# Side-chain swaps in a minibinder against SdpR

The target was the transcriptional repressor SdpR from Blastopirellula, possibly a single domain of it, and the starting design was a 68-residue minibinder.

Target sequence: MSSAQDPAEIPGADACANYLKALADPHRLQIIRALQQGAMSVSDIALLLELEIANASHHLRVLYHAQIVKTHKDGKFVYYEVNPAFLKSKAASSFDFGCCQFDLRNLE

Starting design: SHDEVGITPESMAKLLMQAAEFFKNNGASEKNKKIFWEAAETFKKYFGDDFKDYYEEIKKLWDKLFNS

This is the structural model for those sequences.
């Protein structure tokens, strides 16, 4: 048994491209910005972005599959939020995909 | 600008530049490279003029990495 630790714990080029693909849509960028302010249901997101529910659901599924967002349930509703695994802590300053990252800090 | 979100022209440009370096070092396929530029075009459309200088910097870096 070896710990799964690898000094190059960096995803391969295919995985890196998949993260970029998940970010490569104006609606998905808007969704991530909105989710930074708090968890939202698909209905909340559809309303905010003026999208049909199916379209918003599609974008959320893409982000979920790329693990950029996670879900939790509150009664019968499913809520989406930014995946904390890409935020190293509550005070995390970046989304870190391993191959690339972007800062989450605002001016302060 | 949105103070609580790290999706800015600068941060997305840095993300793409890091990804370009990663692709050079890890043997990106033509499919990977196509996806890279689709993302760059998306950011350019999303940020408009605020991304134009960054886009040119990304192109220069890419040329250096892959066409040196």
């Amino acid at each position: 048994m070896s710990s799964a630790q690898d000094p190059a714990e960096i995803p391969g080029a295919d995985a890196c491209a998949n993260y970029l693909k998940a970010l490569a849509d104006p609606h998905r960028l808007q969704i991530i910005r909105a989710l930074q302010q708090g968890a939202m249901s698909v209905s909340d997101i559809a309303l905010l972005l003026e999208l049909e529910i199916a379209n918003a659901s599609h974008h959320l599924r893409v982000l979920y599959h790329a693990q950029i967002v996670k879900t939790h349930k509150d009664g019968k509703f499913v809520y989406y939020e930014v995946n904390p695994a890409f935020l190293k802590s509550k005070a995390a300053s970046s989304f870190d995909f391993g191959c690339c990252q972007f800062d989450l800090r605002n001016l302060e | 600008s949105h103070d609580e979100v790290g999706i800015t022209p600068e941060s997305m440009a840095k993300l793409l530049m890091q990804a370009a370096e990663f692709f050079k070092n890890n043997g990106a396929s033509e499919k990977n490279k196509k996806i890279f530029w689709e993302a760059a075009e998306t950011f350019k459309k999303y940020f408009g003029d605020d991304f134009k200088d960054y886009y040119e910097e990304i192109k220069k870096l890419w040329d250096k990495l892959f066409n040196s």

Nothing was measured at the bench: the structures were predicted, and each effect was judged from how a model rated the interface.

The binder lay against a largely nonpolar surface formed by the target's helices and its C-terminal segment. From the binder's opening loop, I7 reached target L29, I32, R33 and F102. On binder helix 1, M12, L15 and Q18 met the target stretch from F97 to F102, while A19, F22 and F23 sat around target C16 and L20. On binder helix 2, N32, I35, F36, T42, F43 and Y46 followed the target from A13 to Q30.

A script chose the swaps. Each variant was built on the best design so far and compared with it.

## D3L

Binder D3, in the opening loop, only grazed target L107. Replacing it with leucine left predicted affinity about where it was. The backbone at L3 formed a hydrogen bond with target Q36, an interaction that does not call for a leucine side chain. The starting design was kept.

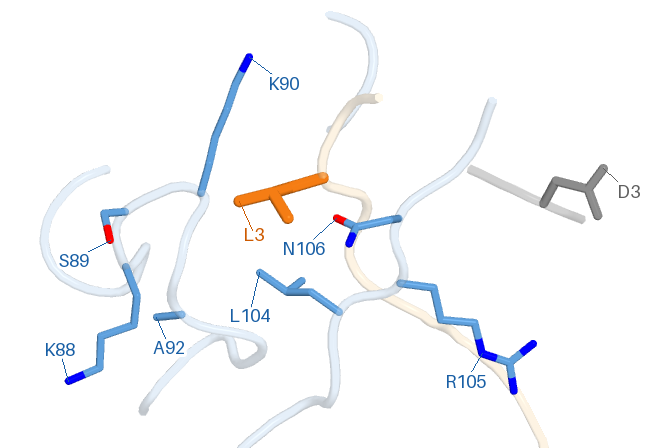
D3L with the old binder overlaid on the new pose, showing the old side chain in gray, the new one in orange and target residues, including K88–K90 and L104–N106, in blue. Only one of the repeated predictions is pictured each time, with dashes for its possible hydrogen bonds; the text goes by what most predictions agree on, which may be fewer bonds.

## M12K

On binder helix 1, M12 rested against target F102. The lysine variant was a poorer predicted binder and was set aside. K12 still touched F102, but binder F43 and Y46 came away from target L29, and binder A19 from target C100. A charged amine probably suits this aromatic neighborhood less well than methionine's uncharged thioether.

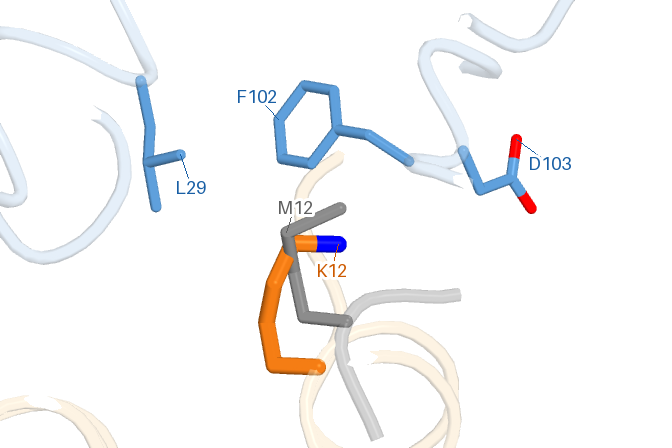
M12K near target L29, F102 and D103.

## D3S

Serine was the next replacement for binder D3, with its faint contact to target L107. The computed effect was negligible, and the swap was not kept. S3 only brushed target R33, suggesting that neither small polar side chain did much here.

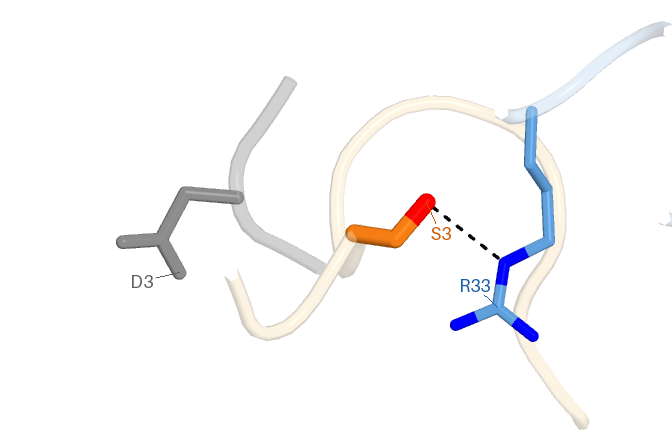
D3S and target R33, with the old binder overlaid on the new pose.

## N32L

Binder N32, on helix 2, lay against target A13 and A17 and hydrogen-bonded to target D14. Leucine was predicted to weaken binding, so asparagine stayed. L32 still covered both alanines but had no donor to offer D14, and binder A19 and F23 lost some of their packing. The missing hydrogen bond was a likely cause, since leucine is close to asparagine in size.

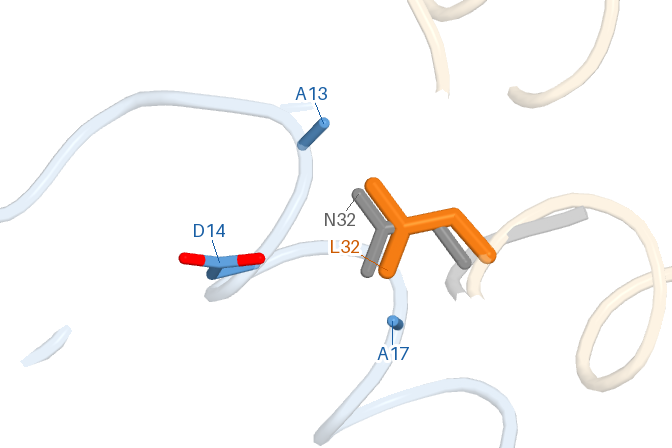
N32L beside target A13, D14 and A17.

## L15N

L15, on binder helix 1, was nestled against target F97, C100, Q101 and F102. With asparagine in its place, predicted affinity hardly moved, and the best design so far stood. N15 made only a glancing contact with target Y19, and the binder shifted, bringing its L16 onto target L20 and its F22 onto target A13. That repositioning may have compensated for the lost leucine packing.

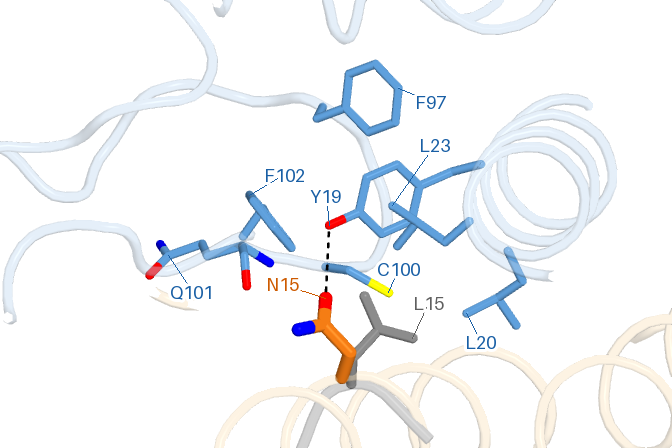
L15N among target Y19, L20, L23, F97 and C100–F102.

## A39W

The small A39 on binder helix 2 lightly touched target L20 and A24. Tryptophan was computed to be strongly unfavorable and was dropped. W39 pressed against target L20, L23 and A24, while binder F36 lost target L20 and binder F43 lost target L23. The bulky indole appeared to crowd out neighbors that had already covered this patch.

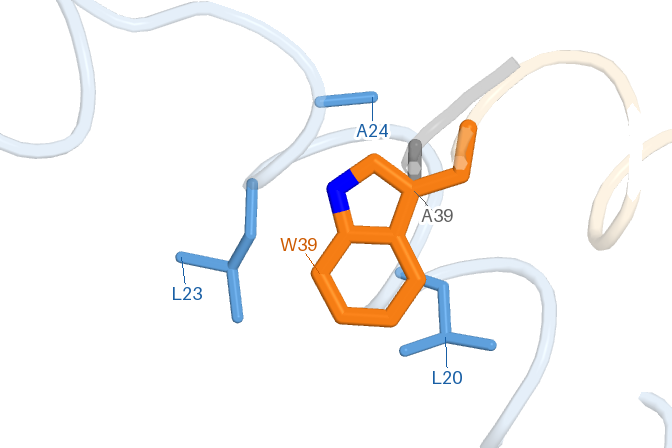
A39W against target L20, L23 and A24.

## D3N

This swap turned binder D3, at the fringe of target L107, into its neutral amide. The variant was predicted to bind about as well as before and was not retained. N3 had no persistent contact with the target. With leucine, serine and asparagine all tolerated, the charge at this position seemed to matter little.

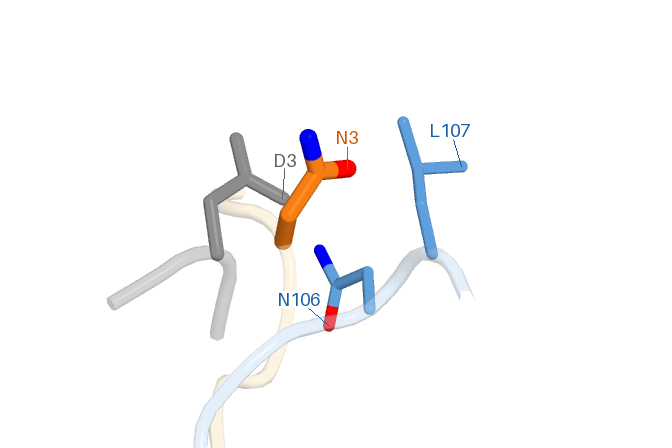
D3N near target N106 and L107.

## S11E

Binder S11, on helix 1, made only light contact with target F102 and D103. Predicted affinity increased with glutamate, and this variant became the best design so far. E11 lay along target D103 and hydrogen-bonded to its backbone. Elsewhere, binder L15 picked up target L20 and binder F43 picked up target A24, although binder A19 left target C100. The longer side chain probably helped by reaching a backbone NH, a good partner for a carboxylate even on an acidic residue.

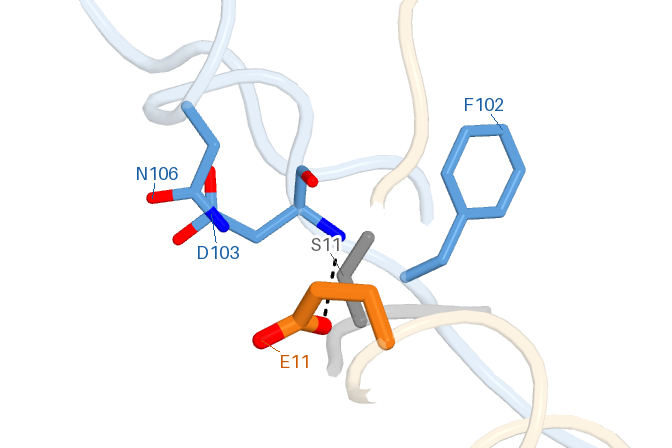
S11E alongside target F102, D103 and N106.

## A19K

In the design now carrying S11E, A19 on binder helix 1 sat against target L20. Lysine was predicted to weaken binding severely and was rejected. The complex could no longer be modelled with confidence, so no new contacts could be assigned. A long, charged side chain presumably could not fit a nonpolar space that had held a methyl group.

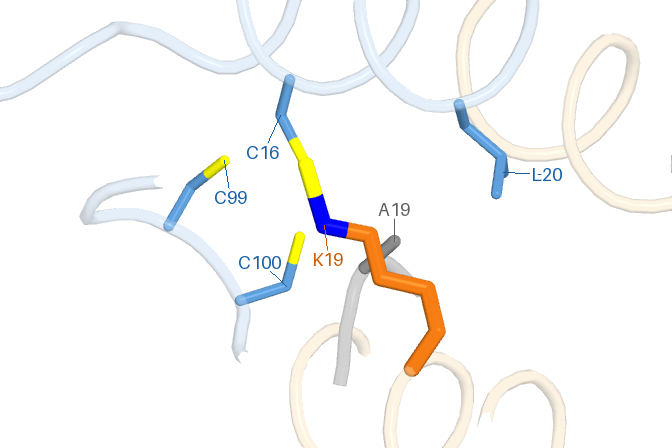
A19K with target C16, L20, C99 and C100.

## T42L

Binder T42, on helix 2, contacted target A24 in the best design so far. The leucine variant was predicted to bind more weakly, and threonine remained. L42 spread across target A24, D25 and P26, so wider contact did not mean a better prediction. Its branching, farther from the backbone than threonine's, may have been an awkward fit for this target loop.

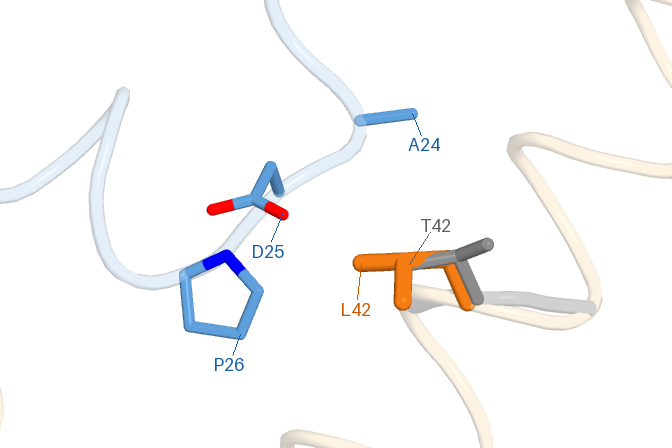
T42L over target A24, D25 and P26.

## N32A

Alanine next replaced binder N32, the residue that covered target A13 and A17 and hydrogen-bonded to target D14. Predicted affinity decreased, and the swap was discarded. A32 only skimmed those residues, and binder F23 lost target L20. Binder S29 formed its own hydrogen bond to D14, apparently without making up the difference. Together with N32L, this suggested that the site favors a side chain able both to pack and to donate a hydrogen bond.

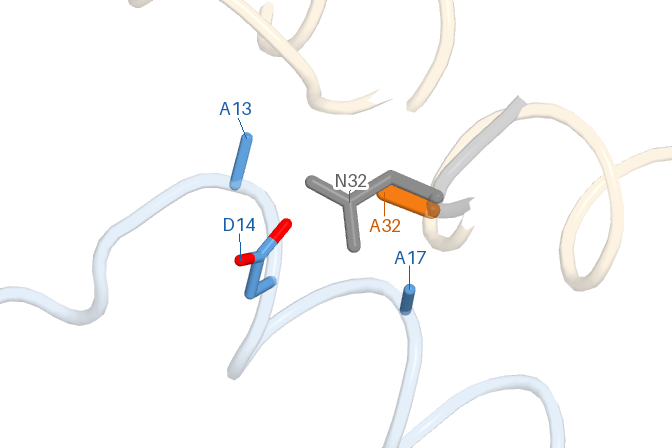
N32A facing target A13, D14 and A17.

## E4M

In the binder's opening loop, E4 was in marginal contact with target Q30. Methionine made no appreciable difference to predicted binding and was not carried forward. M4 did settle against Q30, but nonpolar packing on a polar side chain, from a probably mobile loop, may be worth little.

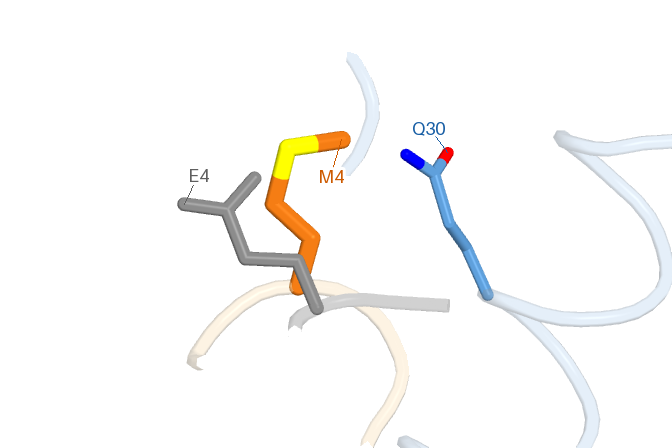
E4M next to target Q30.

## F22Y

The ring of F22, on binder helix 1, lay among target I10, P11, G12, C16 and C99. Adding a hydroxyl was computed to be unfavorable, so phenylalanine was kept. Y22 held on to G12, C16 and C99 but traded I10 and P11 for target G98. Farther away, binder E11 lost its hold on target D103, and binder I7 left target F102. The hydroxyl may have displaced the ring enough to disturb the fit along the helix.

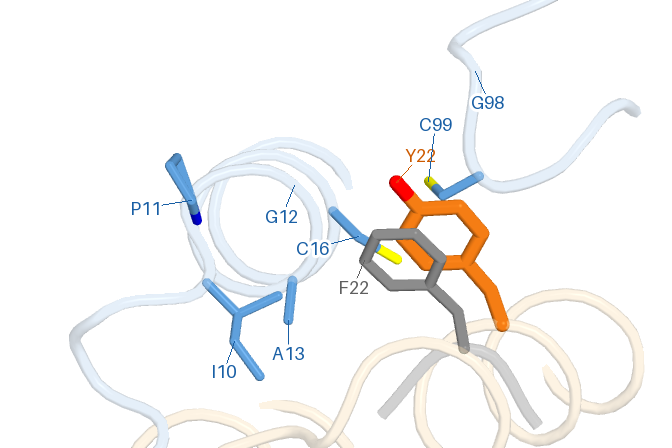
F22Y surrounded by target I10–A13, C16, G98 and C99.

## T42I

Binder T42, resting on target A24, was this time changed to isoleucine. The result was a better predicted binder and became the best design so far, carrying S11E/T42I.

I42 likewise rested on A24, and the contact changes lay elsewhere. The backbone of binder E4 hydrogen-bonded to target R33, binder V5 took over from I7 on target L29, and binder E11 lost its packing and hydrogen bond with target D103. Isoleucine keeps threonine's branch at the beta carbon while being fully nonpolar, which might explain why it fared better than leucine. The local contacts alone did not account for the gain.

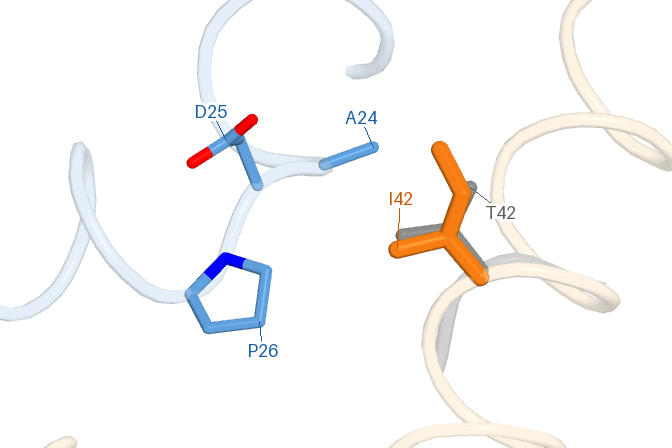
T42I by target A24, D25 and P26.

## A39V

Valine was placed at binder A39, which had only slight contact with target L20 and A24. The swap was computed to be roughly neutral and was not adopted. V39 packed against both residues, while binder I35 lost target K21. Considered alongside A39W, this pointed to room for a modest side chain but not for a large ring system.

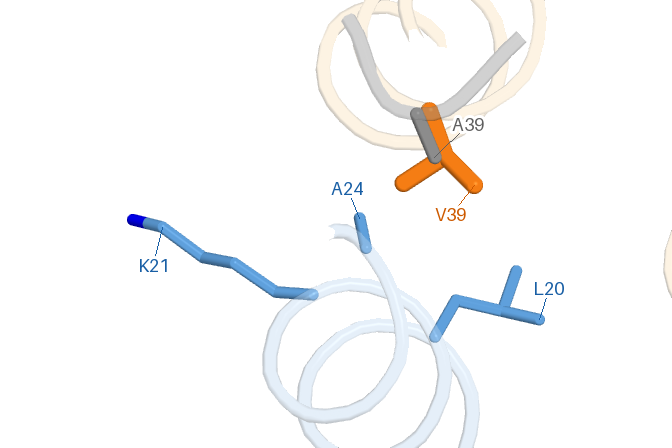
A39V near target L20, K21 and A24.

## Q18G

Q18, on binder helix 1, lay against target C100 and hydrogen-bonded to the backbone of target Q101. Glycine gave a poorer predicted binder, leaving the best design so far unchanged. G18 made no lasting contact with the target. The binder shifted and its opening loop rearranged, gaining a hydrogen bond to target Q36 but losing those to target R33 and R105. Removing a polar anchor probably contributed, as might glycine's tendency to destabilize helices.

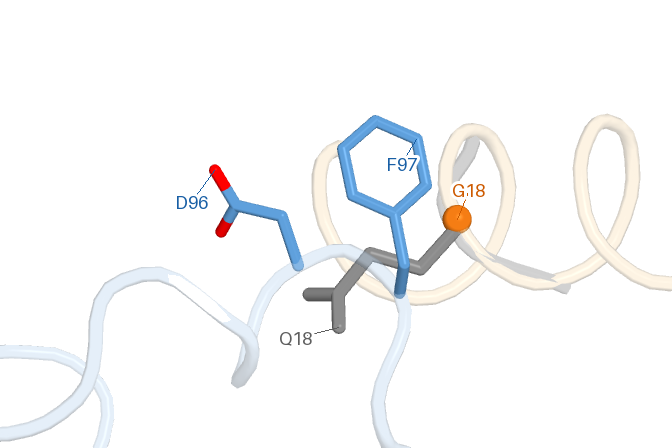
Q18G with target D96 and F97, the old binder overlaid on the new pose.

## L16M

Binder L16, on helix 1, was only just in contact with target L20. Methionine sharply decreased predicted affinity and was not kept. M16 touched L20 just as lightly. In the binder's loop, I7 replaced V5 on target L29, and G6 lost its backbone hydrogen bond with target R105. These changes did not readily explain so large an effect. The leucine may have supported the binder's own core.

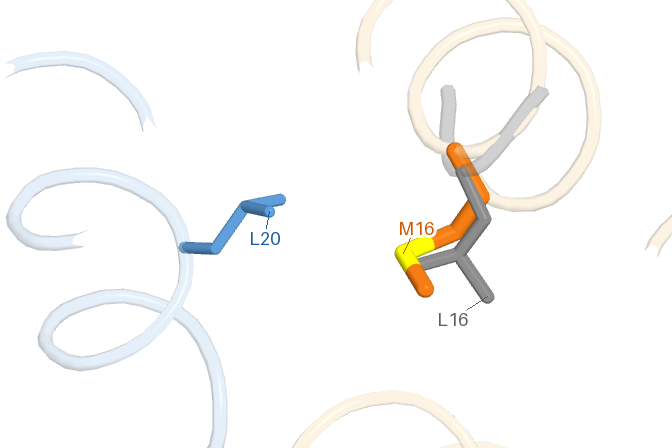
L16M beside target L20.

## Y46E

On binder helix 2, Y46 packed against target P26. The glutamate variant was predicted to bind far more weakly and was discarded. E46 still reached P26, but binder V5 lost target P26 and L29, and binder F43 also lost L29. Aromatic rings stack well on proline, and a carboxylate probably could neither replace that face nor support the surrounding nonpolar cluster.

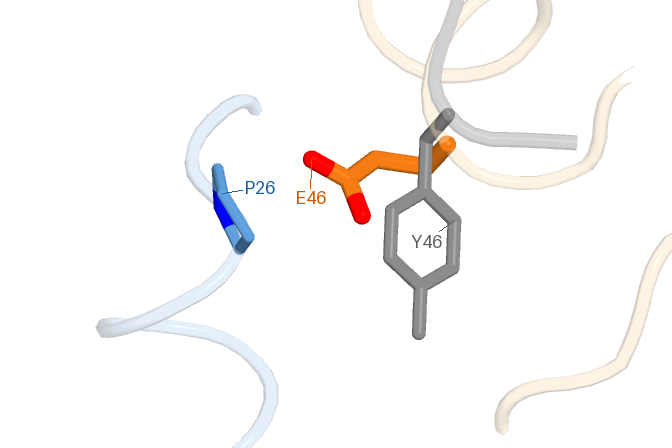
Y46E at target P26.

## I35V

Binder I35, on helix 2, contacted target A17 and K21. Shortening it to valine left predicted binding essentially unchanged, and isoleucine was retained. V35 reached the same residues, so the extra carbon appeared dispensable.

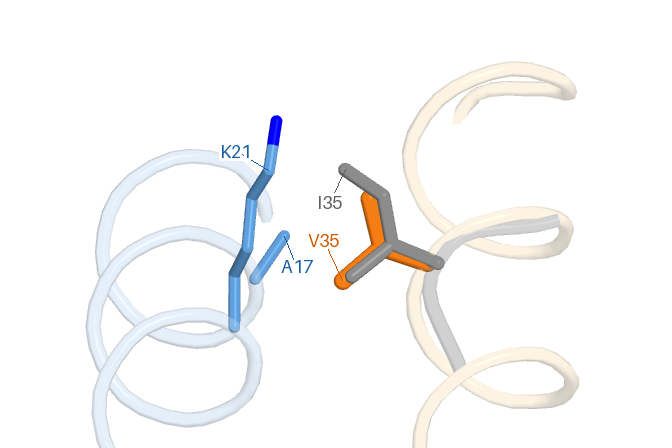
I35V against target A17 and K21.

## The final design

The best design overall carried S11E/T42I. It was predicted to bind much more tightly than the starting design, and its interface was modelled with confidence.

Final design: SHDEVGITPEEMAKLLMQAAEFFKNNGASEKNKKIFWEAAEIFKKYFGDDFKDYYEEIKKLWDKLFNS

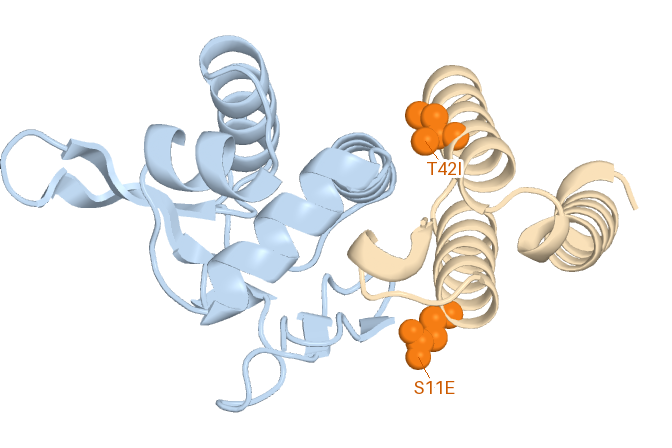
The whole final complex, with the target in pale blue, the binder in pale orange and the side chains that differ from the start as orange spheres.

## What the predictions favor against SdpR

The predictions favor a nonpolar face along the target from A13 to L29, with hydrogen bonds at its edges. Binder F22 suits the pocket around target G12, C16 and C99, and an aromatic residue at binder 46 suits target P26. Binder F23, F36 and F43 complete this face, although they were never swapped. Binder positions 19 and 39, near target L20, favor small nonpolar side chains. At binder 42, against target A24, isoleucine is preferred to threonine and leucine. Binder M12 and L16 are also worth keeping, despite their limited contact with the target.

The favored polar anchors are binder N32, for target D14, and binder Q18, for the backbone of target Q101. Glutamate at binder 11 improved the prediction when introduced, but its bond to target D103 was absent from the final model. Binder positions 3, 4, 15 and 35 tolerated the swaps tried, though L15N moved the binder.

The predictions argue against the charged replacements tried at binder 12, 19 and 46, a bulky ring at 39, and removal of the amides at 18 and 32. Even conservative swaps such as F22Y and L16M were computed to be unfavorable, and added contacts did not reliably strengthen predicted binding.